The starting design was a nanobody set against a Terminase large subunit gp17-like C-terminal domain-containing protein from unclassified Planctomycetota.

The target sequence, possibly a single domain: MMDWLFKSGSETRLVKRYQRLRQIGRQLNNETLPRYLPRSAFETCARKLGLWHRGTLVFDSEDEMGVLMDYCLHDFRPKAGNAVQQYAAEANPDPGSDEYAVLKAMLESFYTVVQVKRVVPGVGIGVADLWAPGCEYLLVDIGFSGSAREGWMLATRILPFAGFVTTSGTGLPVDAGTLKEIQRTILPRHRTDKDGRCQLHGGRQKAADLAAGIIRLCLSRHAMKRIRYVDAPRPPGG

The starting nanobody, numbered sequentially rather than by an antibody scheme: DVQLVESGGGLVQPGGSLRLSCAASESLANIQILAWYRQGPGEQRELVAVIFLTGEPFYADSVKGRFTISRDNAKNMVYLLMSNLRPEDTAVYYCNRFRGGPWGQGTQVTVSS

Folding the sequences together gives this model.
Amino acid sequence: MMDWLFKSGSETRLVKRYQRLRQIGRQLNNETLPRYLPRSAFETCARKLGLWHRGTLVFDSEDEMGVLMDYCLHDFRPKAGNAVQQYAAEANPDPGSDEYAVLKAMLESFYTVVQVKRVVPGVGIGVADLWAPGCEYLLVDIGFSGSAREGWMLATRILPFAGFVTTSGTGLPVDAGTLKEIQRTILPRHRTDKDGRCQLHGGRQKAADLAAGIIRLCLSRHAMKRIRYVDAPRPPGG
Amino acid sequence: DVQLVESGGGLVQPGGSLRLSCAASESLANIQILAWYRQGPGEQRELVAVIFLTGEPFYADSVKGRFTISRDNAKNMVYLLMSNLRPEDTAVYYCNRFRGGPWGQGTQVTVSS
Repeated sequence: MMDWLFKSGSETRLVKRYQRLRQIGRQLNNETLPRYLPRSAFETCARKLGLWHRGTLVFDSEDEMGVLMDYCLHDFRPKAGNAVQQYAAEANPDPGSDEYAVLKAMLESFYTVVQVKRVVPGVGIGVADLWAPGCEYLLVDIGFSGSAREGWMLATRILPFAGFVTTSGTGLPVDAGTLKEIQRTILPRHRTDKDGRCQLHGGRQKAADLAAGIIRLCLSRHAMKRIRYVDAPRPPGG
Repeated sequence: DVQLVESGGGLVQPGGSLRLSCAASESLANIQILAWYRQGPGEQRELVAVIFLTGEPFYADSVKGRFTISRDNAKNMVYLLMSNLRPEDTAVYYCNRFRGGPWGQGTQVTVSS
């Protein structure tokens, strides 16, 4: 029986698809989507995340700046919609394109805390969603698959695709004490949508409040000084 | 592909000042976020400052109040004015798009008495 060869071939195709989608996502996050953010987005979001001090944004690392940008792109929602909604409407990409797939995943994305349950070297990690009991994902992340350990916890944005998920490219480490504080303070529920994907129950403002609550608690506990394992996808400067 | 070439580094005493320049091979008007990074001996490259196309700057806590990033889109230049320099600011400084690549040669800043 050639089941392991068939599965190996499926993993190769999965990794190649991930790499294409990841490249598009990076271009969108770093160059395209920020065009839709007014200055007021940065101050508003930085205040919610506890990064605004003495009239300005202060960060300790590129990852804190990355987390702020991620929050701004998804959870700052003026009348015209968030940055992703605005770009998707303007670009109107072909539904069969990889750009469309990435934008769709971004529009369906959600912020949560995940725990590593297993490692799939060269592919990614199996994670449990700690805010949606019973929901587990294959998180494809080649770099993190090389450094992650079972039991590690990460606060991140999950981008759902057919058969796997990715992160938005940023994340914050979560230790047991931080998790307890998040759980004590914040209890929204994810629910499975009609496609079997987990979604936050409630409106988009509740999703933004959940993300901000998690991020603020992670940052206040100085998690960024331990950024090495949340850098698994990529540290600054390659 | 835009090329970014750093210059202006040198040897300076603690408390001194330097102005780094970064010349772009093409217009900066289409680049939303430009940044200065630095890499000290045996260290990973770290983000120092960013500046948006609209002119808003943001700084790492370690340099806030001492460094000033600016961009001149008409001249295709990015600058980093460094004041009150400390030995821990010793590094090769790089200019790039935020989370971009590839990297240039950088410009060495050495703060030593």

Every structure and outcome here came from prediction, and real binding may differ.

The nanobody's CDR2 lay against a hydrophobic patch formed by the target's Phe42, Leu57, Met65 and Met69, with framework residues resting on the strand around target Phe59. In CDR3, Arg97 and Arg99 made salt bridges to the target's Glu31 and Asp63. Each variant was built on the incumbent, the best design up to that point, and compared with it.

We begin in CDR3, with isoleucine in place of Gly100, which had no steady contact with the target. This was a probable improvement, and a large one, so the variant became the incumbent. Ile100 packed on target Asn30, while the binder's Arg99 switched its salt bridge from Asp63 to Glu62. Replacing flexible glycine may have steadied the loop, which could have mattered more than the new contact.

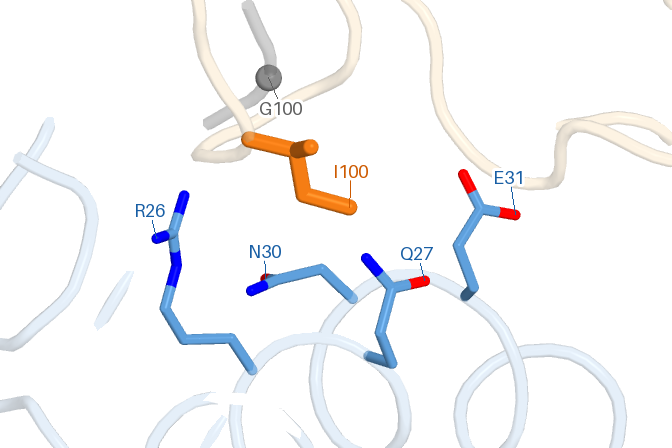
Isoleucine in place of Gly100 near target Arg26, Gln27, Asn30 and Glu31, with the old residue gray, the new one orange and the target blue. Dashes in these pictures mark polar contacts in a single prediction; the text follows the consensus of the predictions, so the two can differ.

In CDR2 came alanine in place of Phe58, whose ring had packed on the target's Phe42 and Leu57. Predicted affinity improved, and the mutation was carried forward. Ala58 touched target Leu57 and Phe59, and the binder's Ile33 now reached target Met69. Removing the ring probably let the surfaces settle closer together.

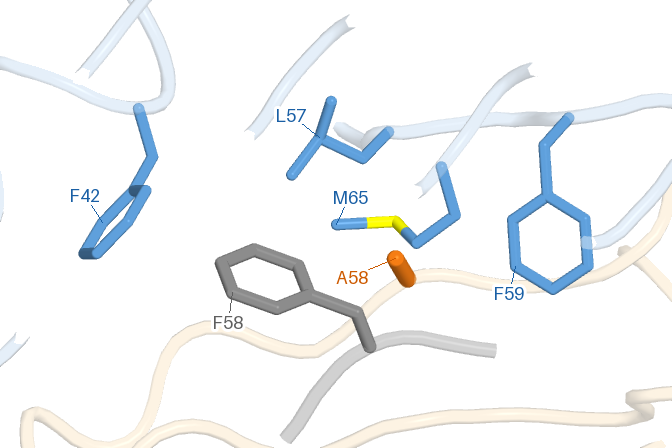
Alanine in place of Phe58, with target Phe42, Leu57, Phe59 and Met65.

Next was proline in place of the binder's Glu56, which by then only grazed target Arg39, Phe42 and Trp52. The computed verdict was a gain, making this the incumbent. Pro56 packed on Phe42 and Trp52. Its compact, nonpolar ring plausibly suited those aromatic side chains better than a carboxylate, and may also have stiffened the loop.

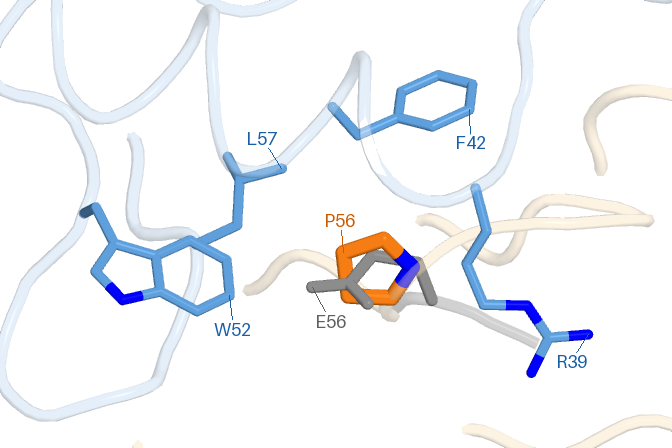
Proline in place of Glu56, with target Arg39, Phe42, Trp52 and Leu57.

Another variant put histidine in place of the binder's Val50, which rested on target Met65. Relative to the incumbent, this was likely to be very detrimental to binding, and valine stayed. His50 still touched Met65, but the binder's Ile33 lost target Met69. A larger, polar ring presumably fitted poorly in this hydrophobic spot.

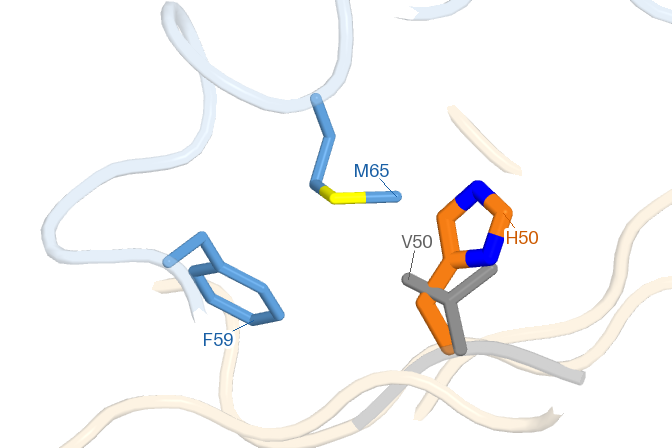
Histidine in place of Val50, with target Phe59 and Met65.

Back in CDR3, phenylalanine went in place of Ile100, which had packed on target Asn30. It was a probable wash, so isoleucine remained. Phe100 merely brushed target Arg26, and the binder's Ile33 lost some packing, while its Tyr37 and Arg99 gained hydrogen bonds to target Glu62 and Thr170, respectively. These changes may have offset one another.

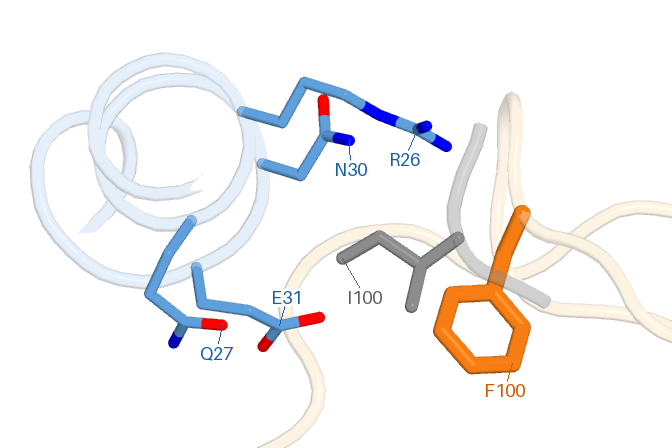
Phenylalanine in place of Ile100, with target Arg26, Gln27, Asn30 and Glu31.

Then came valine in place of the binder's Ala58, by now nestled against target Leu57, Phe59 and Met65. Modelled affinity was severely compromised, and alanine was retained. Valine touched the same residues, but the binder's Ile33 came away from target Met69. With phenylalanine also inferior here, the likely explanation was a tight space where even a small branch held the surfaces apart.

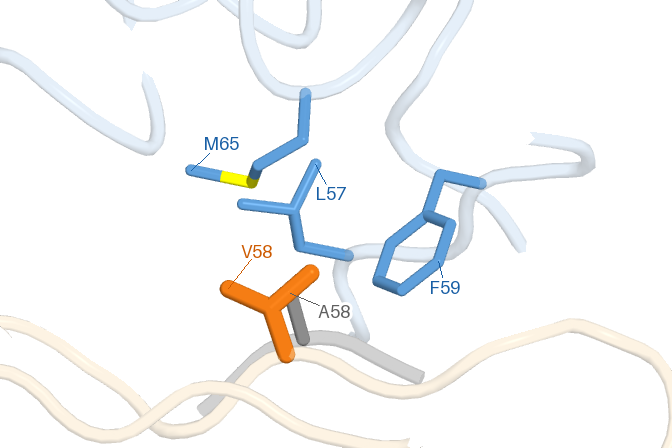
Valine in place of Ala58, with target Leu57, Phe59 and Met65.

One position along, phenylalanine went in place of the binder's Tyr59, whose backbone hydrogen-bonded to that of target Leu57 and Phe59. The predicted verdict was neutral, and the incumbent stood. The backbone bonds survived, and the new ring touched target Thr56. The tyrosine hydroxyl apparently contributed little.

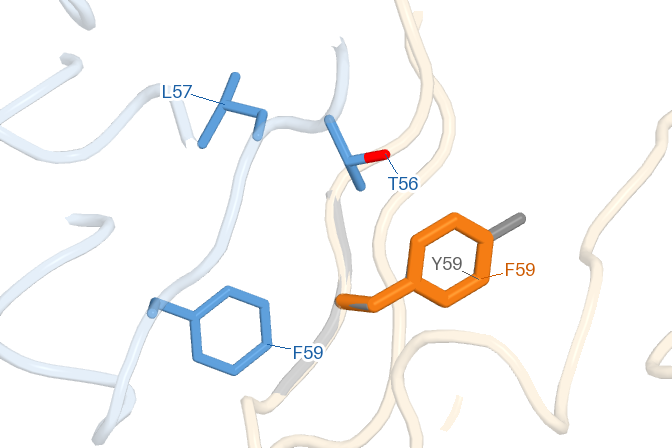
Phenylalanine in place of the binder's Tyr59, with target Thr56, Leu57 and Phe59.

A further variant had asparagine in place of the binder's Ile100, the residue lying on target Asn30. This was likely to be neutral for binding and was not adopted. Asn100 only skimmed target Glu31, while the binder's Tyr37 regained a hydrogen bond to target Glu62. Since branched, aromatic and polar residues fared alike, the earlier gain may have come mainly from replacing glycine.

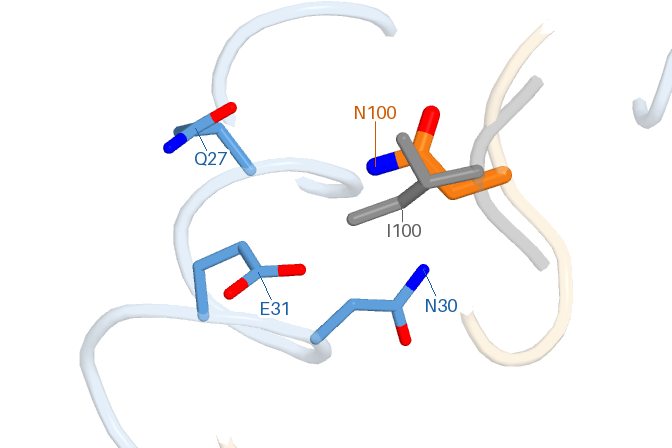
Asparagine in place of Ile100, with target Gln27, Asn30 and Glu31.

Returning to CDR2, we come to arginine in place of Phe52, which had packed on the target's Phe42, Met65 and Met69. This was a probable impairment, so phenylalanine stayed. Arg52 kept Phe42 and hydrogen-bonded to the backbone of target Leu37, but lost both methionines. The polar bond seemed a poor trade for an aromatic ring covering that greasy patch.

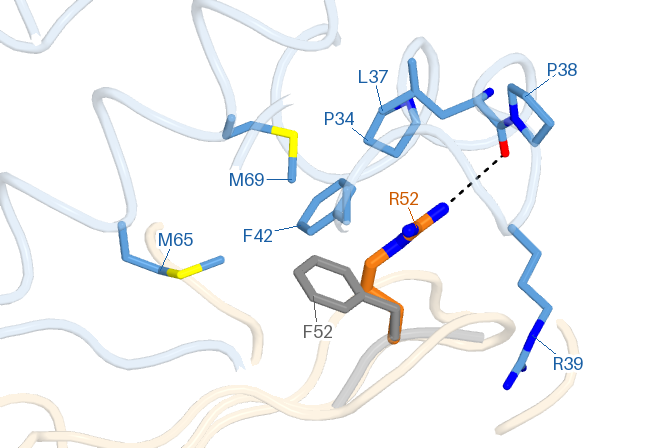
Arginine in place of Phe52, with target Pro34, Leu37, Pro38, Arg39, Phe42, Met65 and Met69.

In CDR3, tyrosine went in place of Arg99, which now formed salt bridges with both Glu62 and Asp63 of the target. Expected affinity fell, and the mutation was set aside. Tyr99 packed on target Asn30, Glu62 and Gly66 and hydrogen-bonded to the Glu62 backbone, while the binder's Ile33 lost target Pro34 and Met69. The new packing probably could not make up for a positive charge beside the acidic pair.

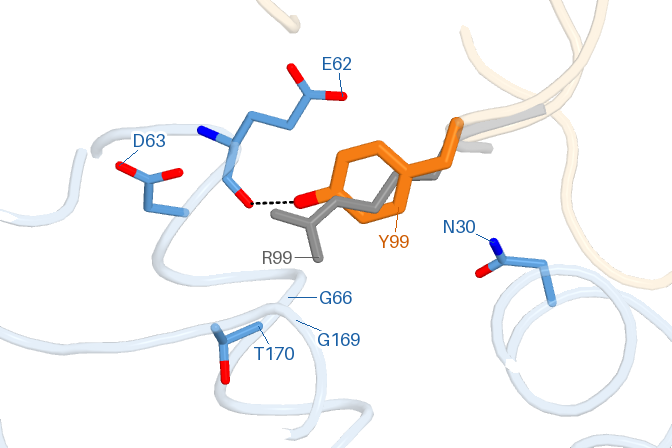
Tyrosine in place of Arg99, with target Asn30, Glu62, Asp63, Gly66, Gly169 and Thr170.

Next came serine in place of the binder's Thr54, which made only glancing contact with target Leu37 and Phe42. The computed verdict was neutral, leaving the incumbent unchanged. Ser54 sat just as lightly, near target Arg39 and Phe42. At this edge of the interface, threonine's methyl group seemed dispensable.

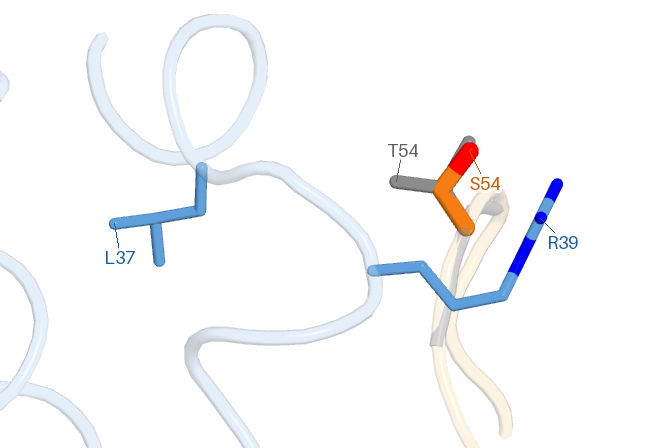
Serine in place of Thr54, with target Leu37 and Arg39.

Beside it, proline went in place of the binder's Gly55, which had scarcely reached target Arg39 and Phe42. This was likely to be detrimental to binding, and glycine was kept. Pro55 packed on Phe42, but the binder's Pro56 lost that same contact. Adjacent prolines may have bent the turn out of its favored shape.

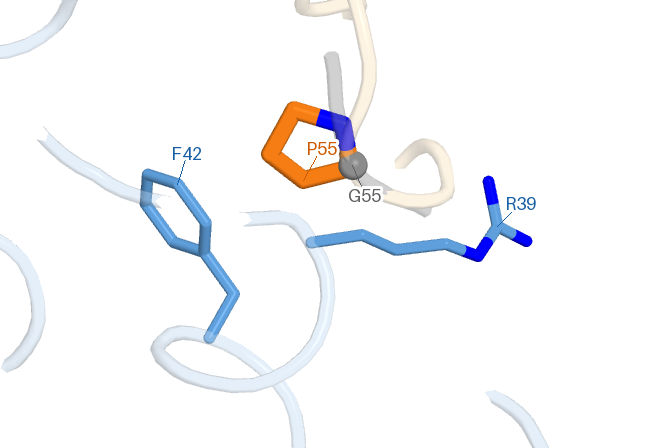
Proline in place of Gly55, with target Arg39 and Phe42.

Another variant carried lysine in place of the binder's Tyr59, the backbone partner of target Leu57 and Phe59. It was a probable wash, and tyrosine stayed. Lys59 preserved the backbone bonds and touched target Thr56, just as phenylalanine had. Tolerance of such different side chains suggested that this position worked through its main chain.

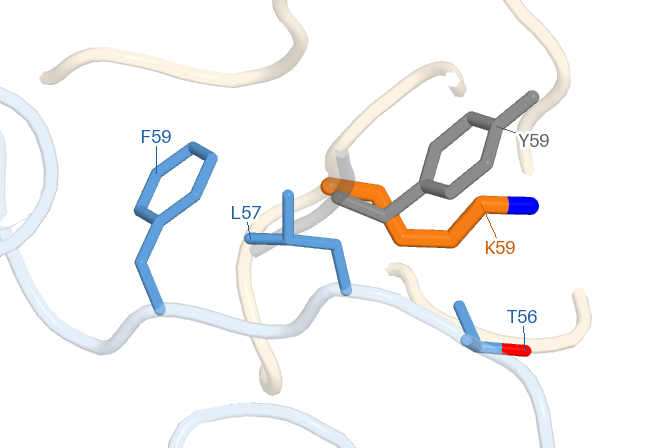
Lysine in place of Tyr59, with target Thr56, Leu57 and Phe59.

In CDR3, glutamine went in place of Phe98, which had packed on the target's Glu62 and Met65. Predicted affinity dropped sharply, and the incumbent held. Gln98 made only faint contact with target Asn30, and the binder's Ile33 lost its packing on target Asn30, Pro34 and Met69. Despite new hydrogen bonds elsewhere, removing the ring appeared to loosen a whole cluster of contacts.

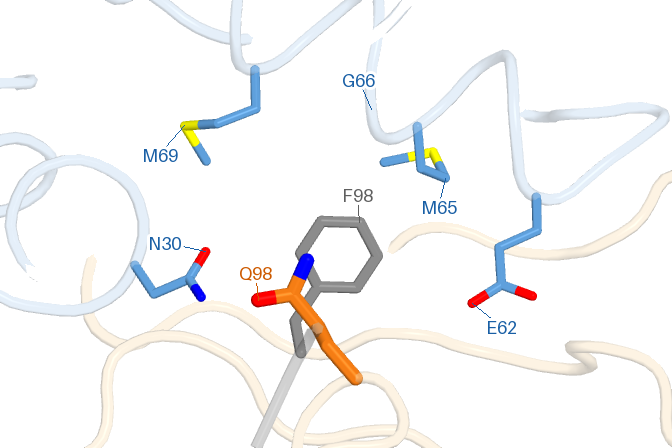
Glutamine in place of Phe98, with target Asn30, Glu62, Met65, Gly66 and Met69.

The best design overall therefore had isoleucine in place of Gly100, alanine in place of Phe58 and proline in place of Glu56. It was predicted to bind far better than the start, with a confidently modelled interface.

Its sequence: DVQLVESGGGLVQPGGSLRLSCAASESLANIQILAWYRQGPGEQRELVAVIFLTGPPAYADSVKGRFTISRDNAKNMVYLLMSNLRPEDTAVYYCNRFRIGPWGQGTQVTVSS

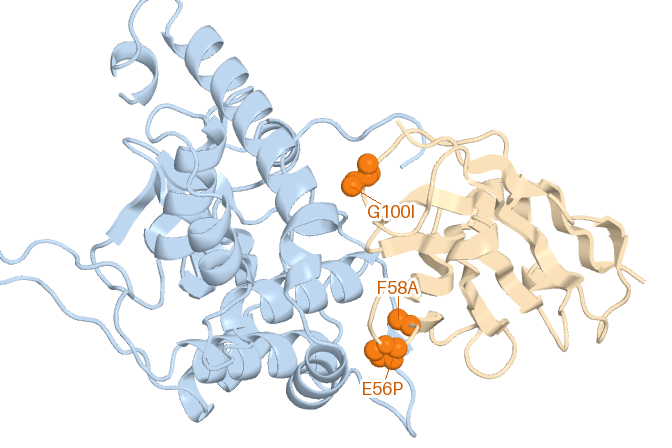
The whole final complex, with the target pale blue, the binder pale orange and the side chains that differ from the start as orange spheres.

So what did this target want? The predictions favored close hydrophobic coverage of its Phe42, Phe59, Met65 and Met69. On the binder, that meant aromatic rings at 52 and 98, compact valine at 50, little alanine at 58, and proline at 56 against target Phe42 and Trp52, preceded by flexible glycine. The binder's Ile33 was never mutated, but its contact with target Met69 vanished in several of the poorer variants.

Around that core, the predictions favored a positive charge at binder position 99, facing target Glu62 and Asp63, and a residue other than glycine at 100. Position 59 supplied backbone hydrogen bonds and accepted each side chain tried, while 54 took serine as readily as threonine. The changes they argued against were polar or charged replacements at 50, 52 and 98, extra bulk at 58, proline at 55 and loss of the charge at 99.